Scientist: How does a binder cover a greasy protein surface with charged groups right beside it? Nonpolar side chains gain from shedding water, while polar ones need partners to replace the water they lose. That is the problem on this peroxiredoxin from a Chloroflexota bacterium, which we approach with a 74-residue helical minibinder.

The target sequence is: MDRLVVVATSGDPATLAELAATCAAAVRAGTSVRVFFRDESIPSICKPSVARELAPGPVAAPEDLGLSDTSELGPESPVHAALDELSGSGDVRLFACSSSLYIWGVGGADLIPAISGVRGLVAFLAEDVAGAARVLTY

The starting binder is: MEEDFFDKIEEEIKKLVKLLKILLEQDPKDPNDKFIIDMIIDSLDRYVEFLKKKGGVNDDLEKEVDDLKDKYRR

Predicted structure:
């Protein structure tokens, strides 16, 4: 009955891999998991063909986004595999921030199948963050 | 980058401002209230900056956001 809420703000592949591992462990412990992807994490949950077109245009270099290796946005990202496995592993919902999608110019159809849906920030704060047993930010 | 983007982001800013005012005017009721307030403020910063880069933000709304940020951070 406890809920873990995780906010993903970074597109860094190592950071997102740690997020997925943490969420997977929580699911095995019987915890409900809600993840909210926003800001610079959005290109990392887009389908590979879309992600390549989104390459950080407003950011001059990968280290400005916390990316240590620009190859991690390729079409077969290990992050996508981890999120796909997580999405099927239990009581897990992976949300994309509607405002962040809008800012990036993408829609729900551009996202990897692991994403459960698009959710507004106010709704996420009121329905998922409020009352959560633990909140983590990556 | 079109007017539709501005309307949607501007509306989100207004919703966040309304929620922030409520949270700042009442006693904390949720263990996560500080996280929620911090996230609202961070989002307001990013959304206002987006509008400013894309053609401008309503002056009254920007001042309202700035005033709330100053109240909280001080």
């Amino acid at each position: 009955m406890d809920r873990l809420v995780v906010v993903a703000t970074s597109g860094d592949p190592a950071t997102l891999a740690e997020l997925a591992a943490t969420c997977a462990a929580a699911v095995r412990a019987g915890t409900s998991v809600r993840v909210f992807f926003r800001d610079e994490s959005i290109p990392s949950i887009c389908k590979p063909s879309v992600a390549r077109e989104l390459a950080p245009g407003p950011v001059a270099a990968p280290e400005d986004l916390g990316l240590s290796d620009t190859s991690e946005l390729g079409p077969e990202s290990p992050v996508h595999a981890a999120l796909d496995e997580l999405s099927g592993s239990g009581d897990v919902r992976l949300f994309a921030c509607s405002s962040s999608l809008y800012i990036w110019g993408v829609g729900g159809a551009d996202l990897i199948p692991a994403i459960s849906g698009v959710r507004g920030l106010v709704a996420f704060l009121a329905e998922d963050v409020a009352g959560a047993a633990r909140v983590l930010t990556y | 980058m079109e007017e539709d983007f501005f309307d949607k982001i501007e509306e989100e800013i207004k919703k966040l401002v309304k929620l922030l005012k409520i949270l700042l005017e009442q006693d904390p009721k949720d263990p996560n209230d500080k996280f929620i307030i911090d996230m609202i403020i961070d989002s307001l910063d990013r959304y206002v900056e987006f509008l400013k880069k894309k053609g401008g933000v309503n002056d009254d709304l920007e001042k309202e956001v700035d005033d709330l940020k100053d109240k909280y951070r001080r």

Colleague: The structures and binding effects, however believable, are computed rather than measured. Each design is compared with the parent, meaning the best design so far. Edited positions always belong to the binder, and the residues they touch belong to the target.

Scientist: Take K to F at position 8, E to L at position 12 and F to T at position 35. K8 rests on Y102, E12 grazes S99, L121 and V122, and F35 covers V7, V129 and V135. Is this a weaker or stronger partner?

Colleague: Weaker, the prediction suggests, so the parent stays. F8 reaches S99 and Y102, and L12 skims S99, but T35 keeps only V135. Threonine probably leaves that nonpolar patch underfilled, though the other edits may contribute.

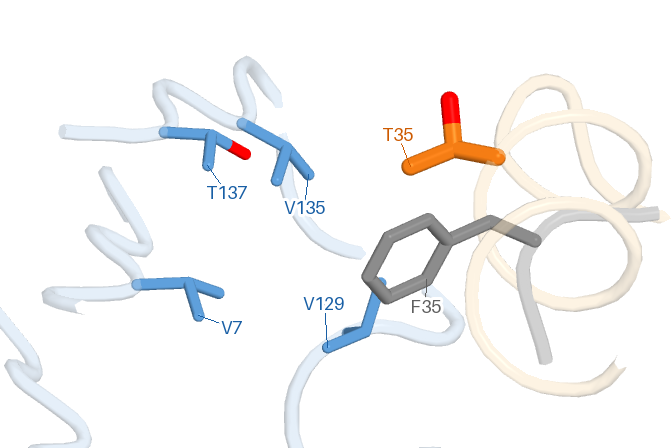
F to T at position 35 near target V7, V129 and V135, with the old side chain gray, the new one orange and target residues blue. Here and below, any dashes link polar atoms that lie close in one sampled model; the text follows the consensus of the predictions, so the two can differ.

Scientist: Try I to A at position 36 and M to Q at position 39. I36 touches L125, V129 and A130, while M39 lies among V7, F36, R38, L121, F124 and L125. Do you estimate that binding strengthens, weakens or holds?

Colleague: Strengthens, by this estimate, and this becomes the parent. A36 keeps only L125. Q39 still touches V7 and L121 and hydrogen-bonds to R38 and T137. An amide plausibly suits this border between greasy and polar surface, but neither edit is tested alone.

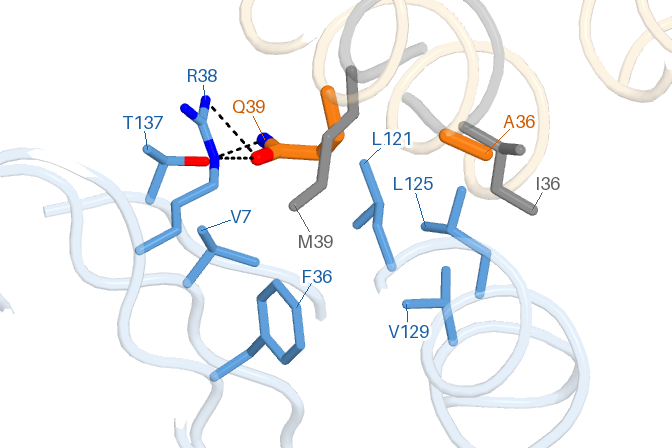
M to Q at position 39 and I to A at position 36, with target V7, R38, L125 and T137.

Scientist: Evaluate N to L at position 32, with F to W at position 35, Q to W at position 39 and I to W at position 40. N32 hydrogen-bonds to the backbone of V129 and A132, F35 and Q39 flank V7, and I40 meets L125. Better, worse or equivalent?

Colleague: A far worse binder, as modelled, and we keep the parent. No reliable bound arrangement emerges, so contacts cannot explain it. So many tryptophans may simply crowd the face.

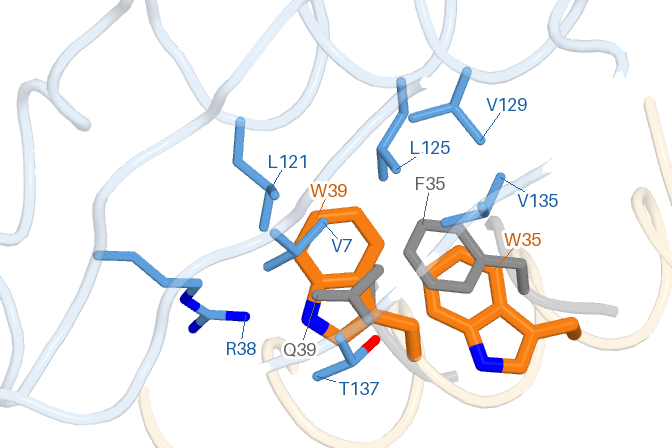
Q to W at position 39 and F to W at position 35, near target V7, R38 and V135.

Scientist: Consider F to N at position 5, N to I at position 32, D to Q at position 42 and R to K at position 46. F5 touches Y102, N32 has its backbone partners, D42 pairs with R38, and R46 touches D39 and pairs with E40. Weaker or stronger?

Colleague: Stronger, it appears from the model, and all four carry forward. N5 hydrogen-bonds to the Y102 backbone, I32 lies against V129 and V135, Q42 hydrogen-bonds to R38, and K46 keeps the salt bridge to E40. Isoleucine may help by extending the nonpolar cover beside binder F35, though the credit cannot be divided.

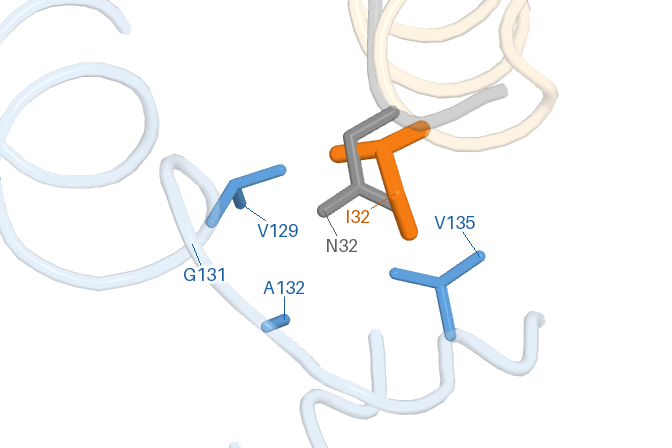
N to I at position 32, with target V129, A132 and V135.

Scientist: What about I to T at position 32, F to H at position 35, Q to F at position 42 and F to T at position 50? I32 and F35 cover the valine patch, Q42 bonds to R38, and F50 touches I103. What is your estimate?

Colleague: Binding weakens greatly, by this estimate, so the edits are dropped. The model finds no trustworthy placement. My inference is that polar side chains suit those greasy spots poorly, while phenylalanine cannot replace the hydrogen bond to R38.

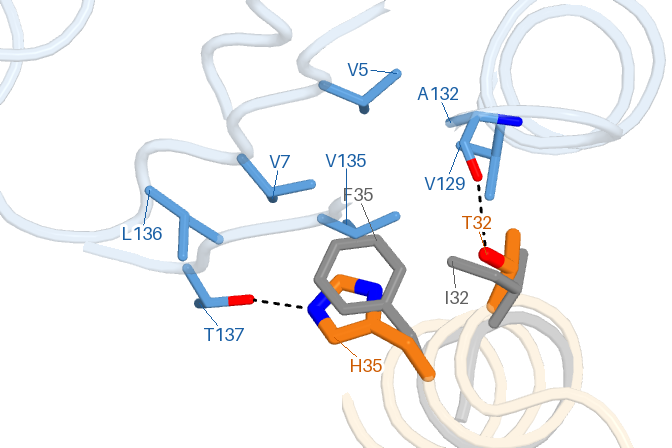
F to H at position 35 and I to T at position 32, near target V7, V129 and V135.

Scientist: Evaluate L to V at position 19, I to M at position 40, Y to I at position 47 and F to M at position 50. L19 and I40 touch L125, Y47 touches S99, and both Y47 and F50 meet I103.

Colleague: A much worse predicted binder, leaving the parent in place. V19 shifts to V122, M40 keeps L125, and I47 and M50 keep I103, but position 47 loses S99. Binder E12 also loses hydrogen bonds to the backbone of L121 and V122. Shape seems to matter as well as greasiness.

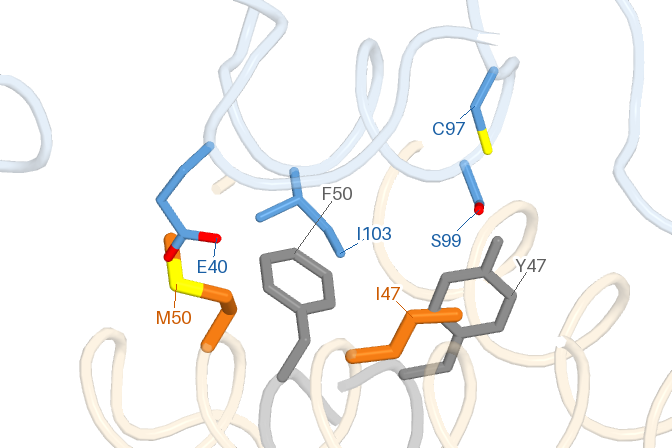
Y to I at position 47 and F to M at position 50, near target S99 and I103.

Scientist: Now L to Q at position 16, L to V at position 19 and Q to D at position 42. L16 touches L121 and V122, L19 touches L125, and Q42 bonds to R38. A weaker or stronger partner?

Colleague: Weaker in the prediction, so nothing carries forward. Q16 and V19 touch only V122, and D42 hardly reaches R38. Losing leucine cover over the target's L121 and L125 is a likely cost.

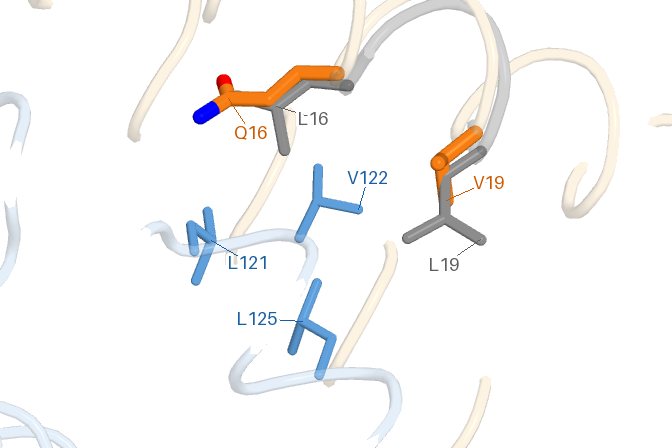
L to Q at position 16 and L to V at position 19, with target L121, V122 and L125.

Scientist: Take I to M at position 9 and Q to N at position 39. I9 touches Y102 and I103, and Q39 bonds to R38 and T137. Does binding strengthen, weaken or hold?

Colleague: It roughly holds, by this estimate, and the parent remains. M9 adds S99, while the shorter N39 keeps V7, L121 and R38 but misses T137. The edits could offset each other, or both could matter little.

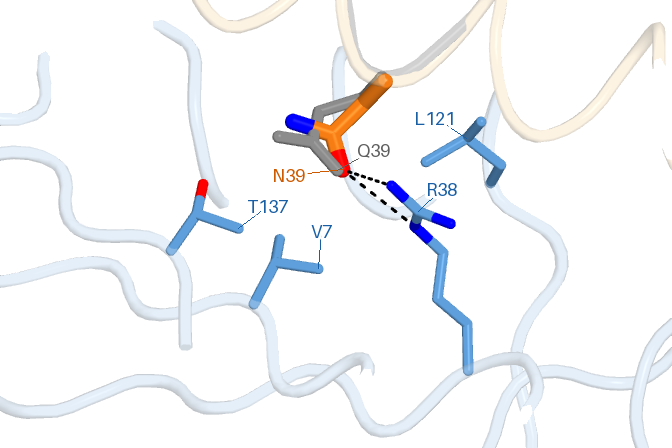
Q to N at position 39, with target V7, R38, L121 and T137.

Scientist: Evaluate L to F at position 16 and A to L at position 36. L16 sits against L121 and V122, and A36 against L125.

Colleague: Predicted to be a far worse binder, so we discard both. F16 keeps the same partners and L36 adds V129, but binder E12 loses its backbone bonds and binder I32 loses V129. The extra bulk may push neighbors out of place.

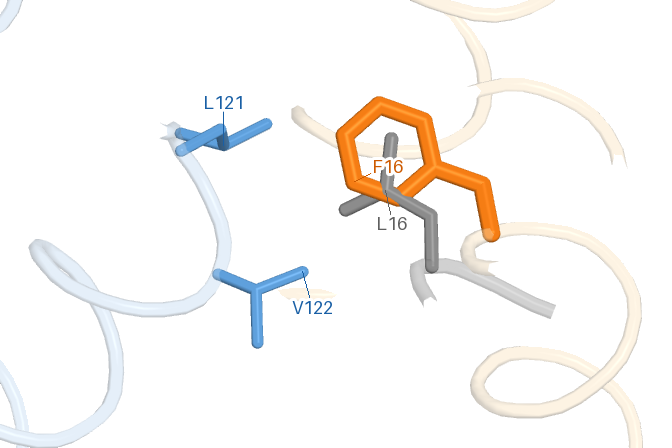
L to F at position 16, beside target L121 and V122.

Scientist: Consider I to M at position 9, P to E at position 31 and D to K at position 38. I9 touches Y102 and I103, while binder P31 and D38 have no lasting target contact. Weaker or stronger?

Colleague: Stronger, it appears from the calculation, making this the parent. M9 adds S99, and E31 and K38 only brush V135 and T137, respectively. Nearby, binder I32 gains A132 and F35 gains V5. Replacing proline might settle the start of that helix, but the contacts single out no cause.

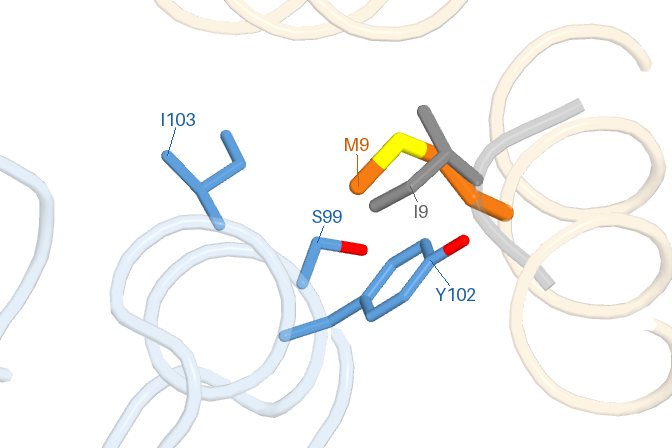
I to M at position 9, with target S99, Y102 and I103.

Scientist: Try M to W at position 9 and F to W at position 50. Both existing residues touch Y102 and I103, and M9 also meets S99. What do you estimate for binding?

Colleague: It weakens, by this estimate, so the parent stands. The tryptophans reach the same partners, while binder Q39 loses T137 and E12 loses the V122 backbone. Larger rings may shift the binder without reaching anything new.

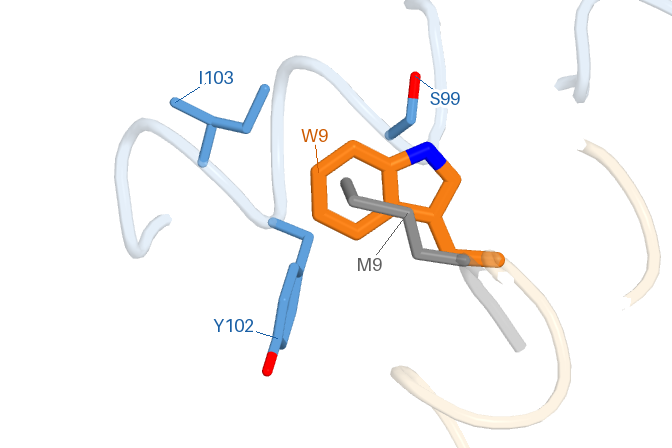
M to W at position 9, near target S99, Y102 and I103.

Scientist: Evaluate N to Q at position 5, M to T at position 9, E to K at position 12 and K to Y at position 46. N5 and M9 touch Y102, E12 bonds to the L121 and V122 backbone, and K46 pairs with E40.

Colleague: A far worse binder in the model, and it is set aside. Q5 bonds to the Y102 backbone, and Y46 spreads over D39, P58, V59 and I103, hydrogen-bonding to E40 and W104. Yet the salt bridge goes, T9 loses steady contact, and K12 merely skims S98 and S99. Lysine cannot accept backbone hydrogen bonds as glutamate does, and these losses probably outweigh the gains.

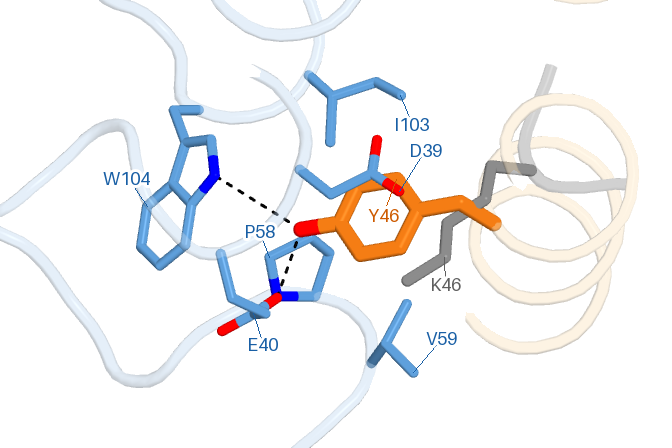
K to Y at position 46, with target D39, E40, P58, V59 and W104.

Scientist: What about Q to A at position 39, I to V at position 40 and K to E at position 46? Q39 bonds to R38 and T137, I40 touches L125, and K46 pairs with the target's E40. Weaker or stronger?

Colleague: Much weaker, the prediction says, so the parent is unchanged. A39 and V40 make only glancing contacts. E46 pairs with R38 but sits near the target's negative D39. Lost hydrogen bonds, looser packing and repulsion could all contribute.

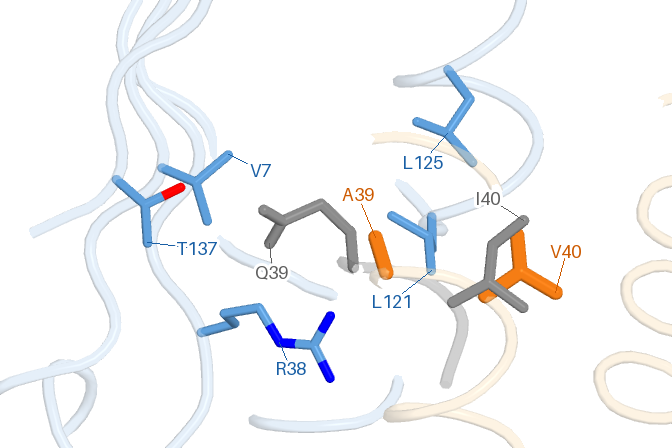
Q to A at position 39 and I to V at position 40, near target R38, L121 and L125.

Scientist: Take L to Y at position 16, L to F at position 19, Q to Y at position 39 and F to W at position 50. The leucines cover L121, V122 and L125, Q39 bonds to R38 and T137, and F50 touches Y102 and I103. Your estimate?

Colleague: Binding weakens sharply, by this estimate, and none is kept. Y16 bonds to S99, and F19 adds V122 and A126. However, Y39 keeps R38 without T137, W50 loses Y102, and binder E12 loses its backbone bonds. Crowding is again a plausible reason.

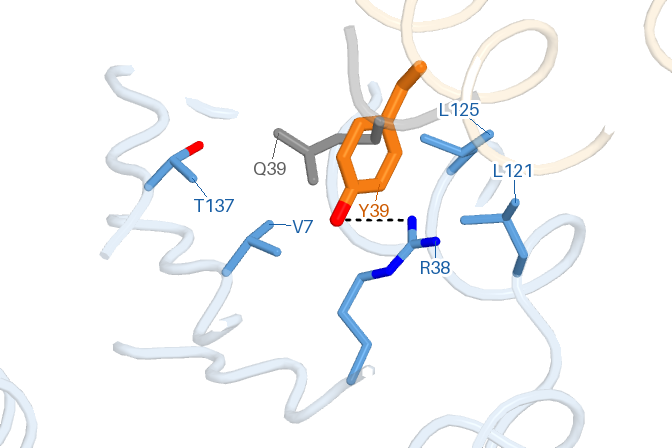
Q to Y at position 39, with target V7, R38, L121 and T137.

Scientist: Evaluate E to D at position 31, F to Y at position 35, Y to F at position 47 and K to I at position 54. E31 grazes V135, F35 fills the valine patch, Y47 touches S99 and I103, and K54 grazes Y102.

Colleague: A far worse binder by prediction, so we retain the parent. Y35 hydrogen-bonds to T137 and the backbone of V7 and L136 but loses V5. D31, F47 and I54 make no persistent contact. The new bonds may not repay burying a hydroxyl and losing the packing at position 47.

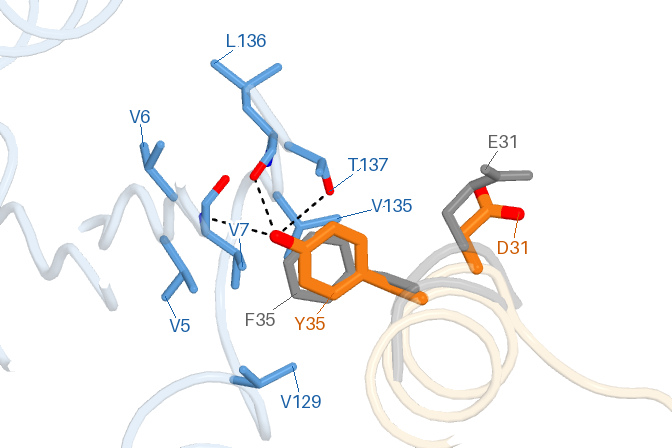
F to Y at position 35 and E to D at position 31, near target V7, V135, L136 and T137.

Scientist: Consider N to D at position 5 and K to A at position 15. N5 touches Y102 and K15 touches V122. Weaker or stronger?

Colleague: Apparently neither, as computed, and the parent stays. D5 keeps Y102, while A15 has only slight contact with V122. Both positions seem fairly tolerant.

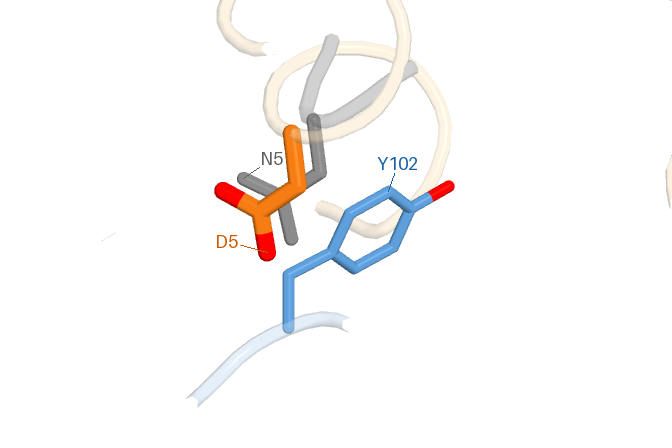
N to D at position 5, beside target Y102.

Scientist: Which design is best overall?

Colleague: The one that gains M9, E31 and K38 while inheriting N5, I32, A36, Q39, Q42 and K46. It is predicted to bind far better than the start, with a confidently modelled interface.

Its sequence is: MEEDNFDKMEEEIKKLVKLLKILLEQDPKDEIDKFAIKQIIQSLDKYVEFLKKKGGVNDDLEKEVDDLKDKYRR

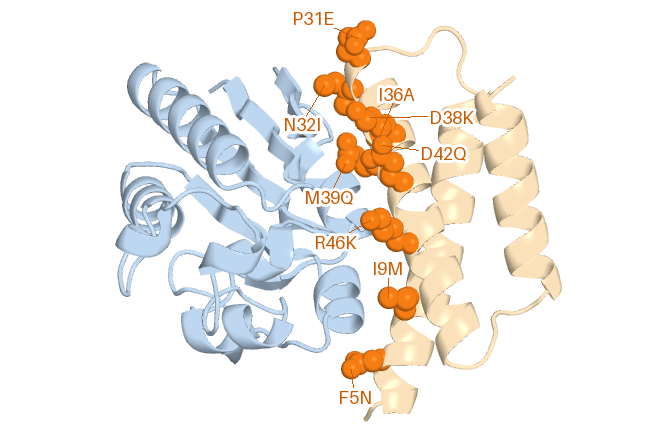
The final complex, with the target pale blue, the binder pale orange and side chains that differ from the start as orange spheres.

Scientist: So what does this target want from a binder?

Colleague: The predictions favor well-fitted nonpolar cover, although grouped edits leave individual preferences uncertain. Binder I32 and F35 cover the target's valine patch around V129 and V135. Binder L16, L19 and I40 cover L121, V122 and L125, with a small alanine at position 36. Binder M9, Y47 and F50 gather around the target's I103.

They also favor matched polar groups: glutamate at position 12 for the target's L121 and V122 backbone, amides at positions 39 and 42 for its R38, and a positive side chain at position 46 for its E40. They disfavor adding bulky rings, shrinking the nonpolar anchors or making them polar, and reversing those charges, even when new contacts appear in exchange.